# A minibinder against a Pseudomonas DUF3077 protein

A tyrosine stands out from the helical face of this Pseudomonas DUF3077 domain-containing protein, amid leucines, isoleucines and valines. An 84-residue minibinder lies across that face with its second and third helices and reaches a neighboring loop. Every structure and binding effect here, however plausible, is computed rather than measured.

Target sequence: MNKIVPDPPRAIFGKTAMVAFGHCKAGHTPMFTVRAEIDTEDALVHASLLIKGIYDTLQQLTEFAEDVPKNGLLFSSLYSAEMAKGLVDAVIDGIEMGRLRVSAQ

Starting binder: MDEEFEEDFEEILDELLAIAGDSGDDPEDRELLEIMVEFIAILEKVIEILERRGDDDGSPIDRALEELMGSLRRLFDKIRKRRQ

A model of the two together, with the target as the first chain:
């Protein structure tokens, strides 16, 4: 009798693979990495928190444009977006690594 | 980003919620899919704020957010293929 779980993998998600990223000039080595083997829930929750931070920052810039130090807040938002993308890419690559391991068996 | 991109958001959200319903026996997958729904919803709000601020289509943060959206679409495609 089959288990209650379908024949496809029981979990849609796995753990992260390592992803390098960073805001730098073209052709330079990325400055940051997302570690491999991070739980996907943690990666996605933190990516969501980074985007919420960007939202709040941009709302402040919209309301106080000339009195707020805009360059630092915009750069912080840029780094947060790049970190969120790195976390998402690490989740994607983690899924692909799981597929490759199954295939290599 | 134009109206076609916003329609993609709503379609992706609907499909994620449907996949979460079909995954009903695995609460971890359901929770992760719900996190993705919330993630996409707040990202849409960020894009709306940037569009209201002006026509800085080439700004670094605009490009970073567009690349993030591309990554989310790739993640969604991976999830969808695992369900097939």
């Amino acid at each position: 009798m089959n288990k209650i779980v379908p024949d496809p993998p029981r979990a849609i998600f796995g753990k992260t693979a390592m992803v390098a990223f960073g805001h730098c000039k073209a052709g330079h080595t990325p400055m940051f990495t997302v570690r491999a083997e991070i739980d996907t829930e943690d990666a996605l929750v933190h990516a969501s928190l980074l985007i919420k931070g960007i939202y709040d920052t941009l709302q402040q810039l919209t309301e106080f444009a000339e009195d707020v130090p805009k360059n630092g807040l915009l750069f912080s938002s840029l780094y947060s977006a790049e970190m969120a993308k790195g976390l998402v890419d690490a989740v994607i690559d983690g899924i692909e690594m799981g597929r490759l391991r199954v295939s290599a068996q | 980003m134009d109206e076609e991109f916003e329609e993609d958001f709503e379609e992706i959200l609907d499909e994620l919620l449907a996949i979460a319903g079909d995954s009903g026996d695995d609460p971890e997958d359901r929770e992760l899919l719900e996190i993705m729904v919330e993630f996409i919803a707040i990202l849409e709000k960020v894009i709306e704020i940037l569009e209201r601020r002006g026509d800085d289509d080439g700004s670094p943060i605009d490009r970073a957010l567009e690349e993030l959206m591309g990554s989310l679409r790739r993640l969604f495609d991976k999830i969808r293929k695992r369900r097939q």

Each round makes one or more changes to the parent, the best binder so far, and compares the result with it.

## The middle of the helical face

The binder's F39, on helix 2, rests against target A47, S48, I51 and V88. How is predicted binding affected by F39I? Positively. The isoleucine keeps S48, picks up L44 and gives up the rest. A compact branched side chain may let the helices settle together more comfortably than a ring does. F39I joins the parent.

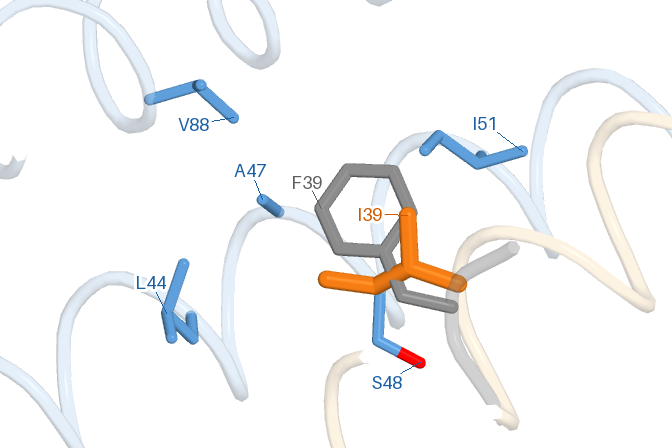
F39I with target L44, A47, S48, I51 and V88; the old side chain is gray, the new one orange and the target's residues blue. Throughout, dashed lines are the polar contacts of just the one model drawn; the text counts only contacts that most of the models share.

On helix 3, binder S71 touches target V88 and hydrogen-bonds to D89. Would S71W hurt how this binder sticks? Yes, it's predicted to hurt badly. The model can no longer place the binder reliably, probably because tryptophan needs far more room than serine's spot offers.

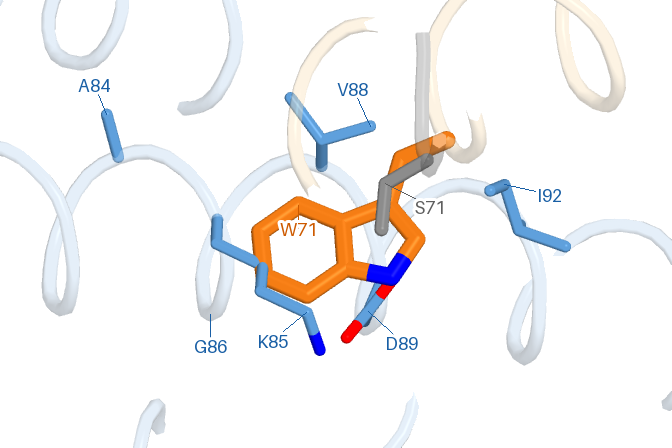
S71W superimposed on the parent complex, near target K85, V88 and D89.

Binder L68 nestles among target I51, A84 and K85. In the model, does L68Y tighten or loosen the complex? It loosens it greatly. The binder shifts and the tyrosine only grazes I51. Binder I39 loses target L44, and binder K78 loses its salt bridge to target E96. The ring seems too large for leucine's pocket.

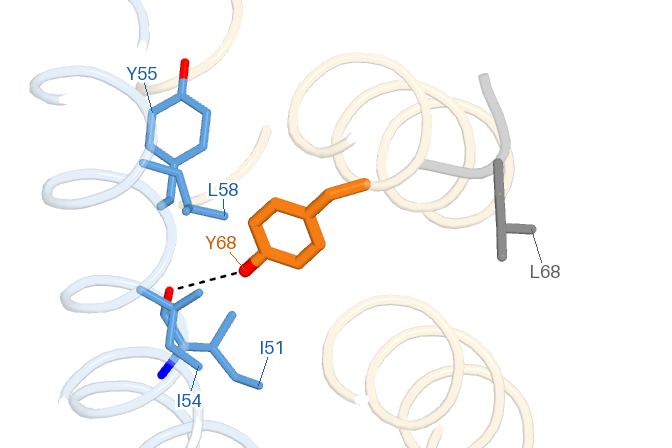
L68Y with the two binders superimposed, near target I51, I54, Y55 and L58.

A turn away, binder A64 just brushes target L78 and A81. What happens to predicted affinity with A64K? It falls steeply. The binder moves, and the lysine finds no lasting partner. A lightly touching alanine can mark a place where helices pass closely, and a long, charged side chain probably won't fit here.

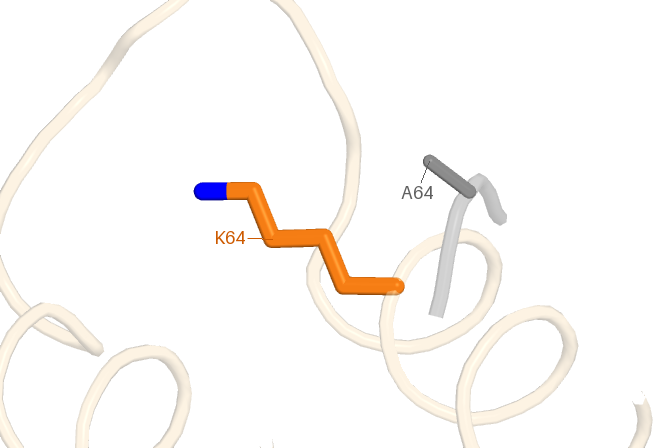
A64K with the two binders superimposed and no target residue close enough to draw.

Back at binder L68, in its pocket of target I51, A84 and K85, is L68M tolerated? No, much of the predicted affinity is lost. Methionine keeps those neighbors and adds V88. Binder I61 gains target L78, while binder S71 loses V88. These contacts hardly explain such a drop, though methionine, like tyrosine, may reach too far for this space.

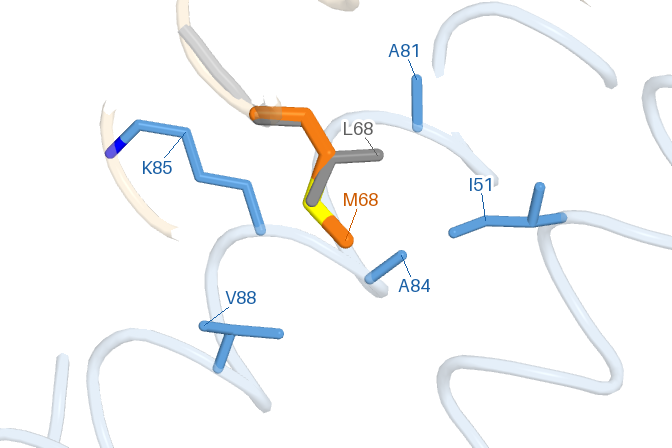
L68M among target I51, A81, A84, K85 and V88.

Binder L72 leans on target V88. How does L72F rate? Most likely very harmful to predicted binding. Phenylalanine still meets V88, so the contacts offer no explanation, but its bulk may disturb the binder's own packing.

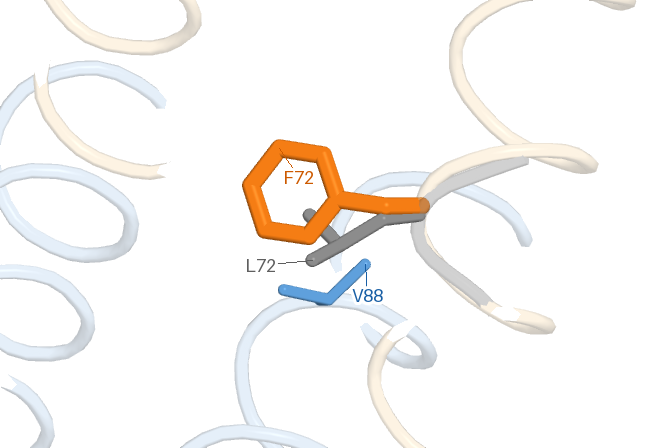
L72F beside target V88.

Binder loop residue D26 grazes target P9, binder L65 grazes target A81, and binder S71 contacts target V88 and D89. How is predicted binding affected by D26Y/L65F/S71W? Very negatively, and no dependable arrangement of the complex emerges. S71W does that alone, so it may be the whole cause, and the other two changes can't be judged.

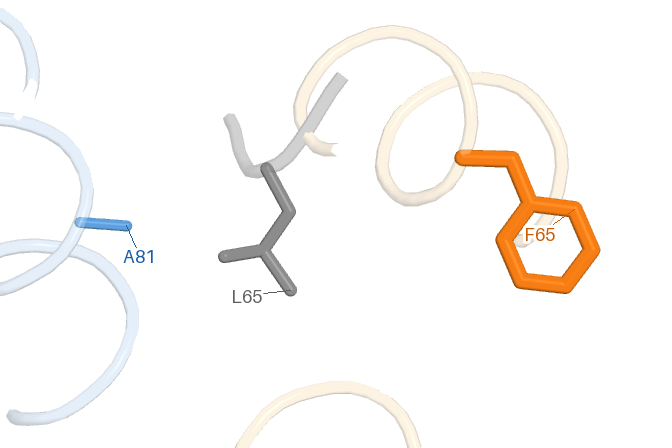
L65F superimposed on the parent complex, beside target A81.

## The edges of the interface

Binder E28, early in helix 2, has no lasting contact with the target. Would E28L hurt binding? Yes, it's predicted to. The leucine only skims target E41, so it probably leaves a greasy group exposed where glutamate is comfortable in water. The parent still carries F39I alone.

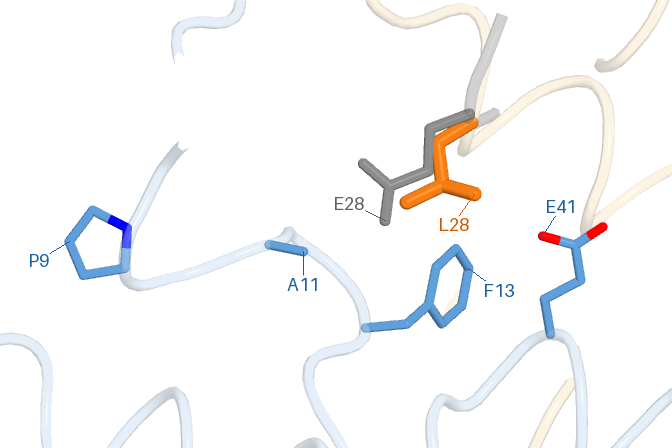
E28L near target P9, A11, F13 and E41.

Binder E38 brushes target S48, binder L43 sits against target I51, and binder K78 forms a salt bridge with target E96. Does E38D/L43V/K78H tighten or loosen the modelled complex? Neither, to speak of. D38 loses touch, V43 keeps I51, and H78 rests on E96 with a hydrogen bond. Binder I35 also gains target E41. Similar interactions may be standing in for the old ones, and the parent stays.

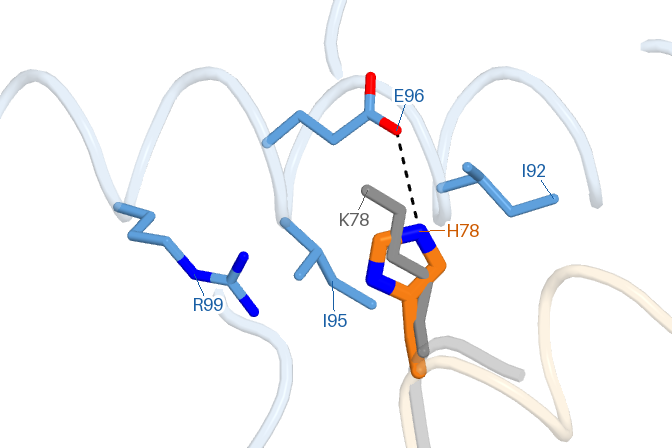
K78H with target I92, I95, E96 and R99.

Binder E31 lies close to target E41, another negative charge. Binder L32 touches target F13, T40 and E41, and binder R82 leans on target I12. What happens to predicted affinity with E31R/L32I/R82M? It rises. R31 lies against E41, I32 keeps leucine's partners, and M82 touches both I12 and I95. Relief of charge repulsion and a better hydrophobic match are both plausible reasons, but no single change can take the credit. All three join F39I in the parent.

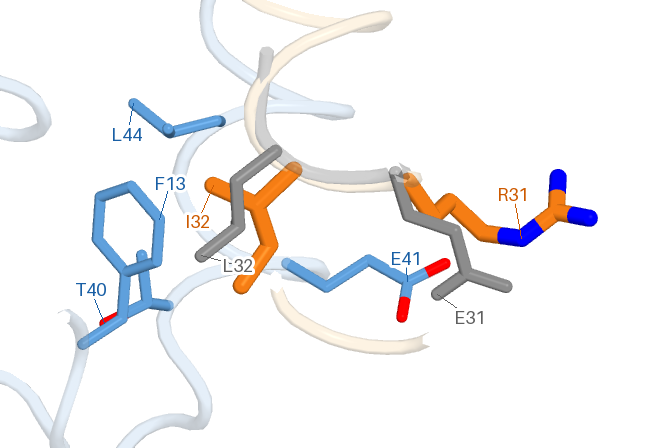
L32I and E31R with target F13, T40, E41 and L44.

## Along the two contact helices

Binder V46 sits against target I54 and Y55. Is V46I tolerated? Yes, with predicted affinity about the same. Isoleucine keeps both partners, binder I39 trades target L44 for I51, and binder I42 gains target Y55. The extra carbon seems to rearrange the packing without improving it, so V46 stays.

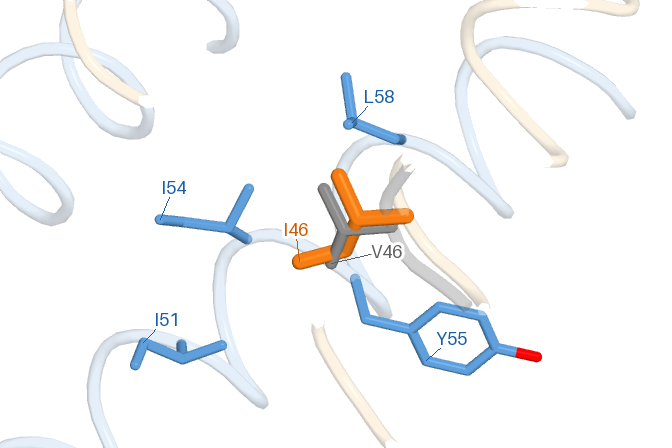
V46I among target I51, I54, Y55 and L58.

Binder R52 and D62 make no regular contact with the target, while binder R83 touches target I12. How does R52Q/D62I/R83Q rate? Most likely neutral for predicted binding. None of the new side chains holds on to the target. Binder D57 and I61 gain target L74, while binder L43 loses target I51 and binder I61 loses target S77. These positions look peripheral, and the changes aren't kept.

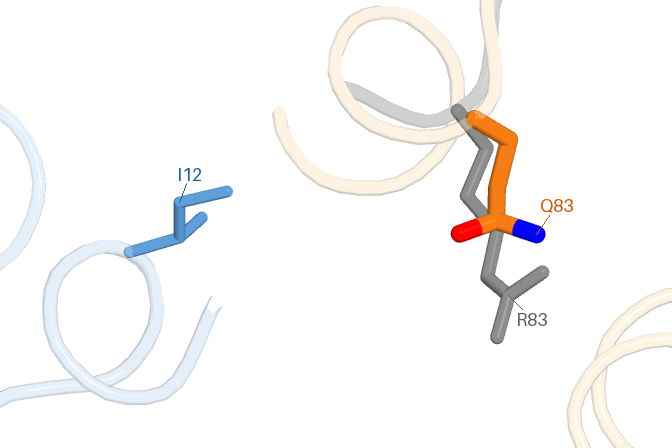
R83Q near target I12.

Binder L68 still sits among target I51, A84 and K85. How is predicted binding affected by L68V? It isn't, really. Valine keeps K85 and exchanges the others for A81. Set beside tyrosine and methionine, this suggests that the pocket forgives a shorter side chain much more readily than a longer one. The parent keeps leucine.

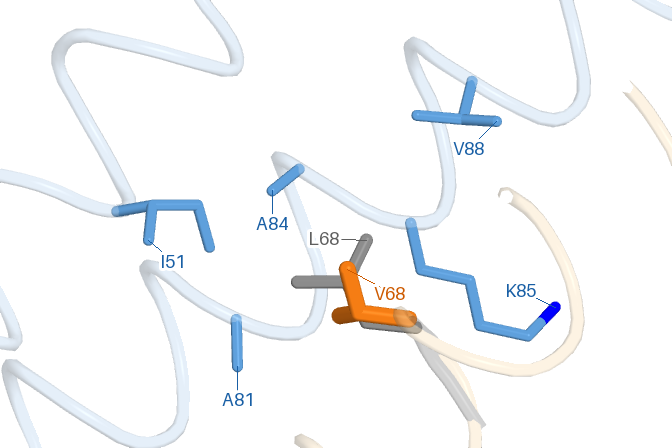
L68V among target I51, A81, A84, K85 and V88.

## Beside the target's loop

In the current parent, binder D26 lightly touches target A11. Would D26N hurt binding? No, the model suggests no real effect. Asparagine skims target P9 and R10, and binder D29 loses target A11. The charge at this glancing contact appears to matter little, and D26 remains.

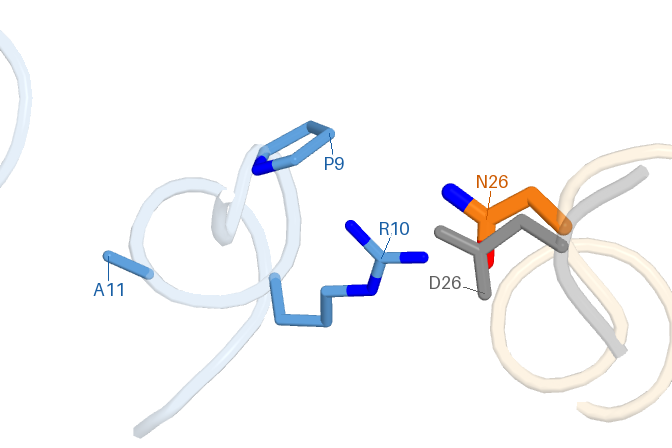
D26N near target P9, R10 and A11.

Binder D29 lies along target A11, I12 and F13, hydrogen-bonding to the backbone of I12. Does D29V tighten or loosen the modelled complex? Neither; it is essentially unchanged. Valine touches only F13 and can't make that bond. The bond may be worth little so near water, or hydrophobic contact may compensate. The change isn't adopted.

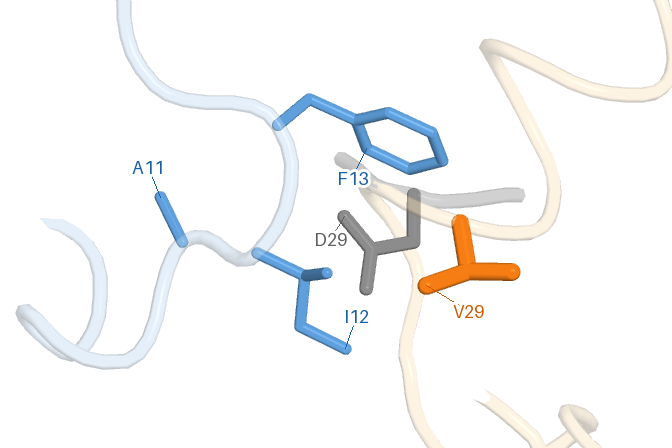
D29V beside target A11, I12 and F13.

Binder M82 spans target I12 and I95. What happens to predicted affinity with M82F? It holds steady. The ring keeps I12 and swaps I95 for A11, suggesting that this edge has room for different hydrophobic shapes. Methionine stays.

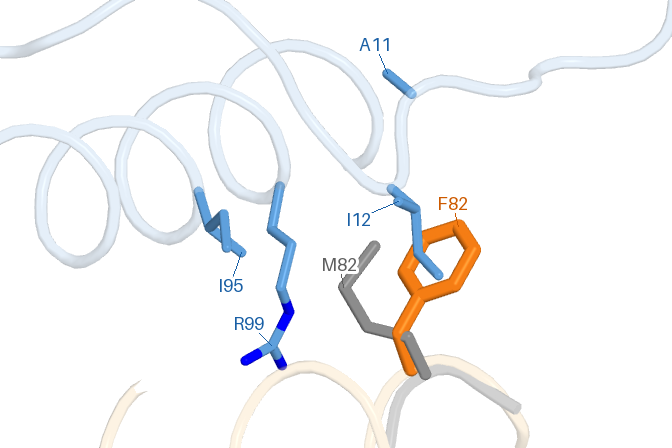
M82F with target A11, I12, I95 and R99.

## Around the target's tyrosine

Binder I49 rests on target Y55, L58 and Q59. Is I49M tolerated? Yes, with little change in predicted affinity. Methionine meets the same residues, so either side chain seems able to cover this patch. The parent keeps I49.

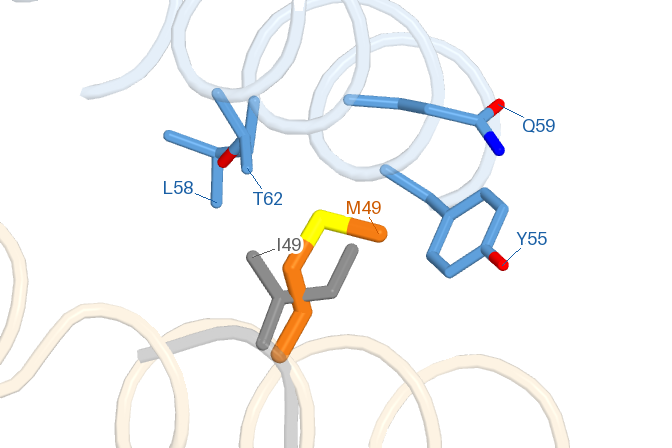
I49M with target Y55, L58, Q59 and T62.

## What this target wants

The best design carries E31R/L32I/F39I/R82M. It is predicted to bind far better than the starting binder, and the model is confident of its interface.

Final binder: MDEEFEEDFEEILDELLAIAGDSGDDPEDRRILEIMVEIIAILEKVIEILERRGDDDGSPIDRALEELMGSLRRLFDKIRKMRQ

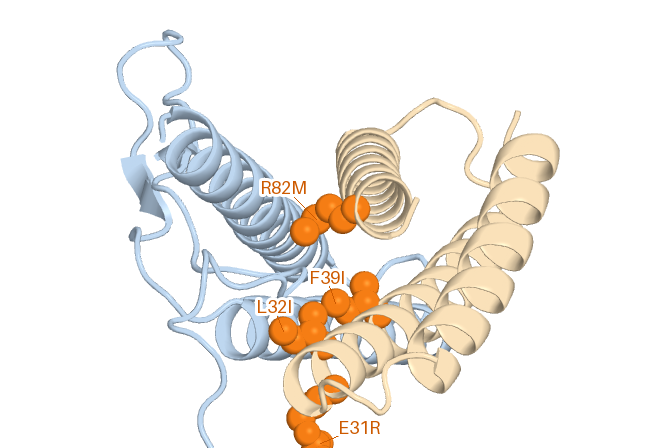
The final complex, with the target pale blue, the binder pale orange and side chains that differ from the start as orange spheres.

The predictions favor a center of modestly sized aliphatic side chains. On binder helix 2, I35, I39, I42, L43, V46, I49 and L50 cover the target from L44 to L58, including Y55, with isoleucine preferred over phenylalanine at 39. On binder helix 3, I61 meets target S77 and L78, L68 fills the pocket by target I51, A84 and K85, and L72 and L75 cover target V88. Several of these are never varied, so their roles rest on modelled contacts alone.

Helix 3 appears to have little room to spare. The models favor small residues at binder positions 64 and 71, leucine or valine at 68, and leucine at 72. Avoid lysine at 64, methionine or tyrosine at 68, tryptophan at 71 and phenylalanine at 72.

At the rim, the favored combination puts binder R31 by target E41, binder I32 by target F13, and a hydrophobic residue at binder position 82 by target I12. Binder R74 and K78 supply positive partners for target D89 and E96, and binder position 28 does better with glutamate than leucine. The edges otherwise accept many substitutions with little change in predicted binding.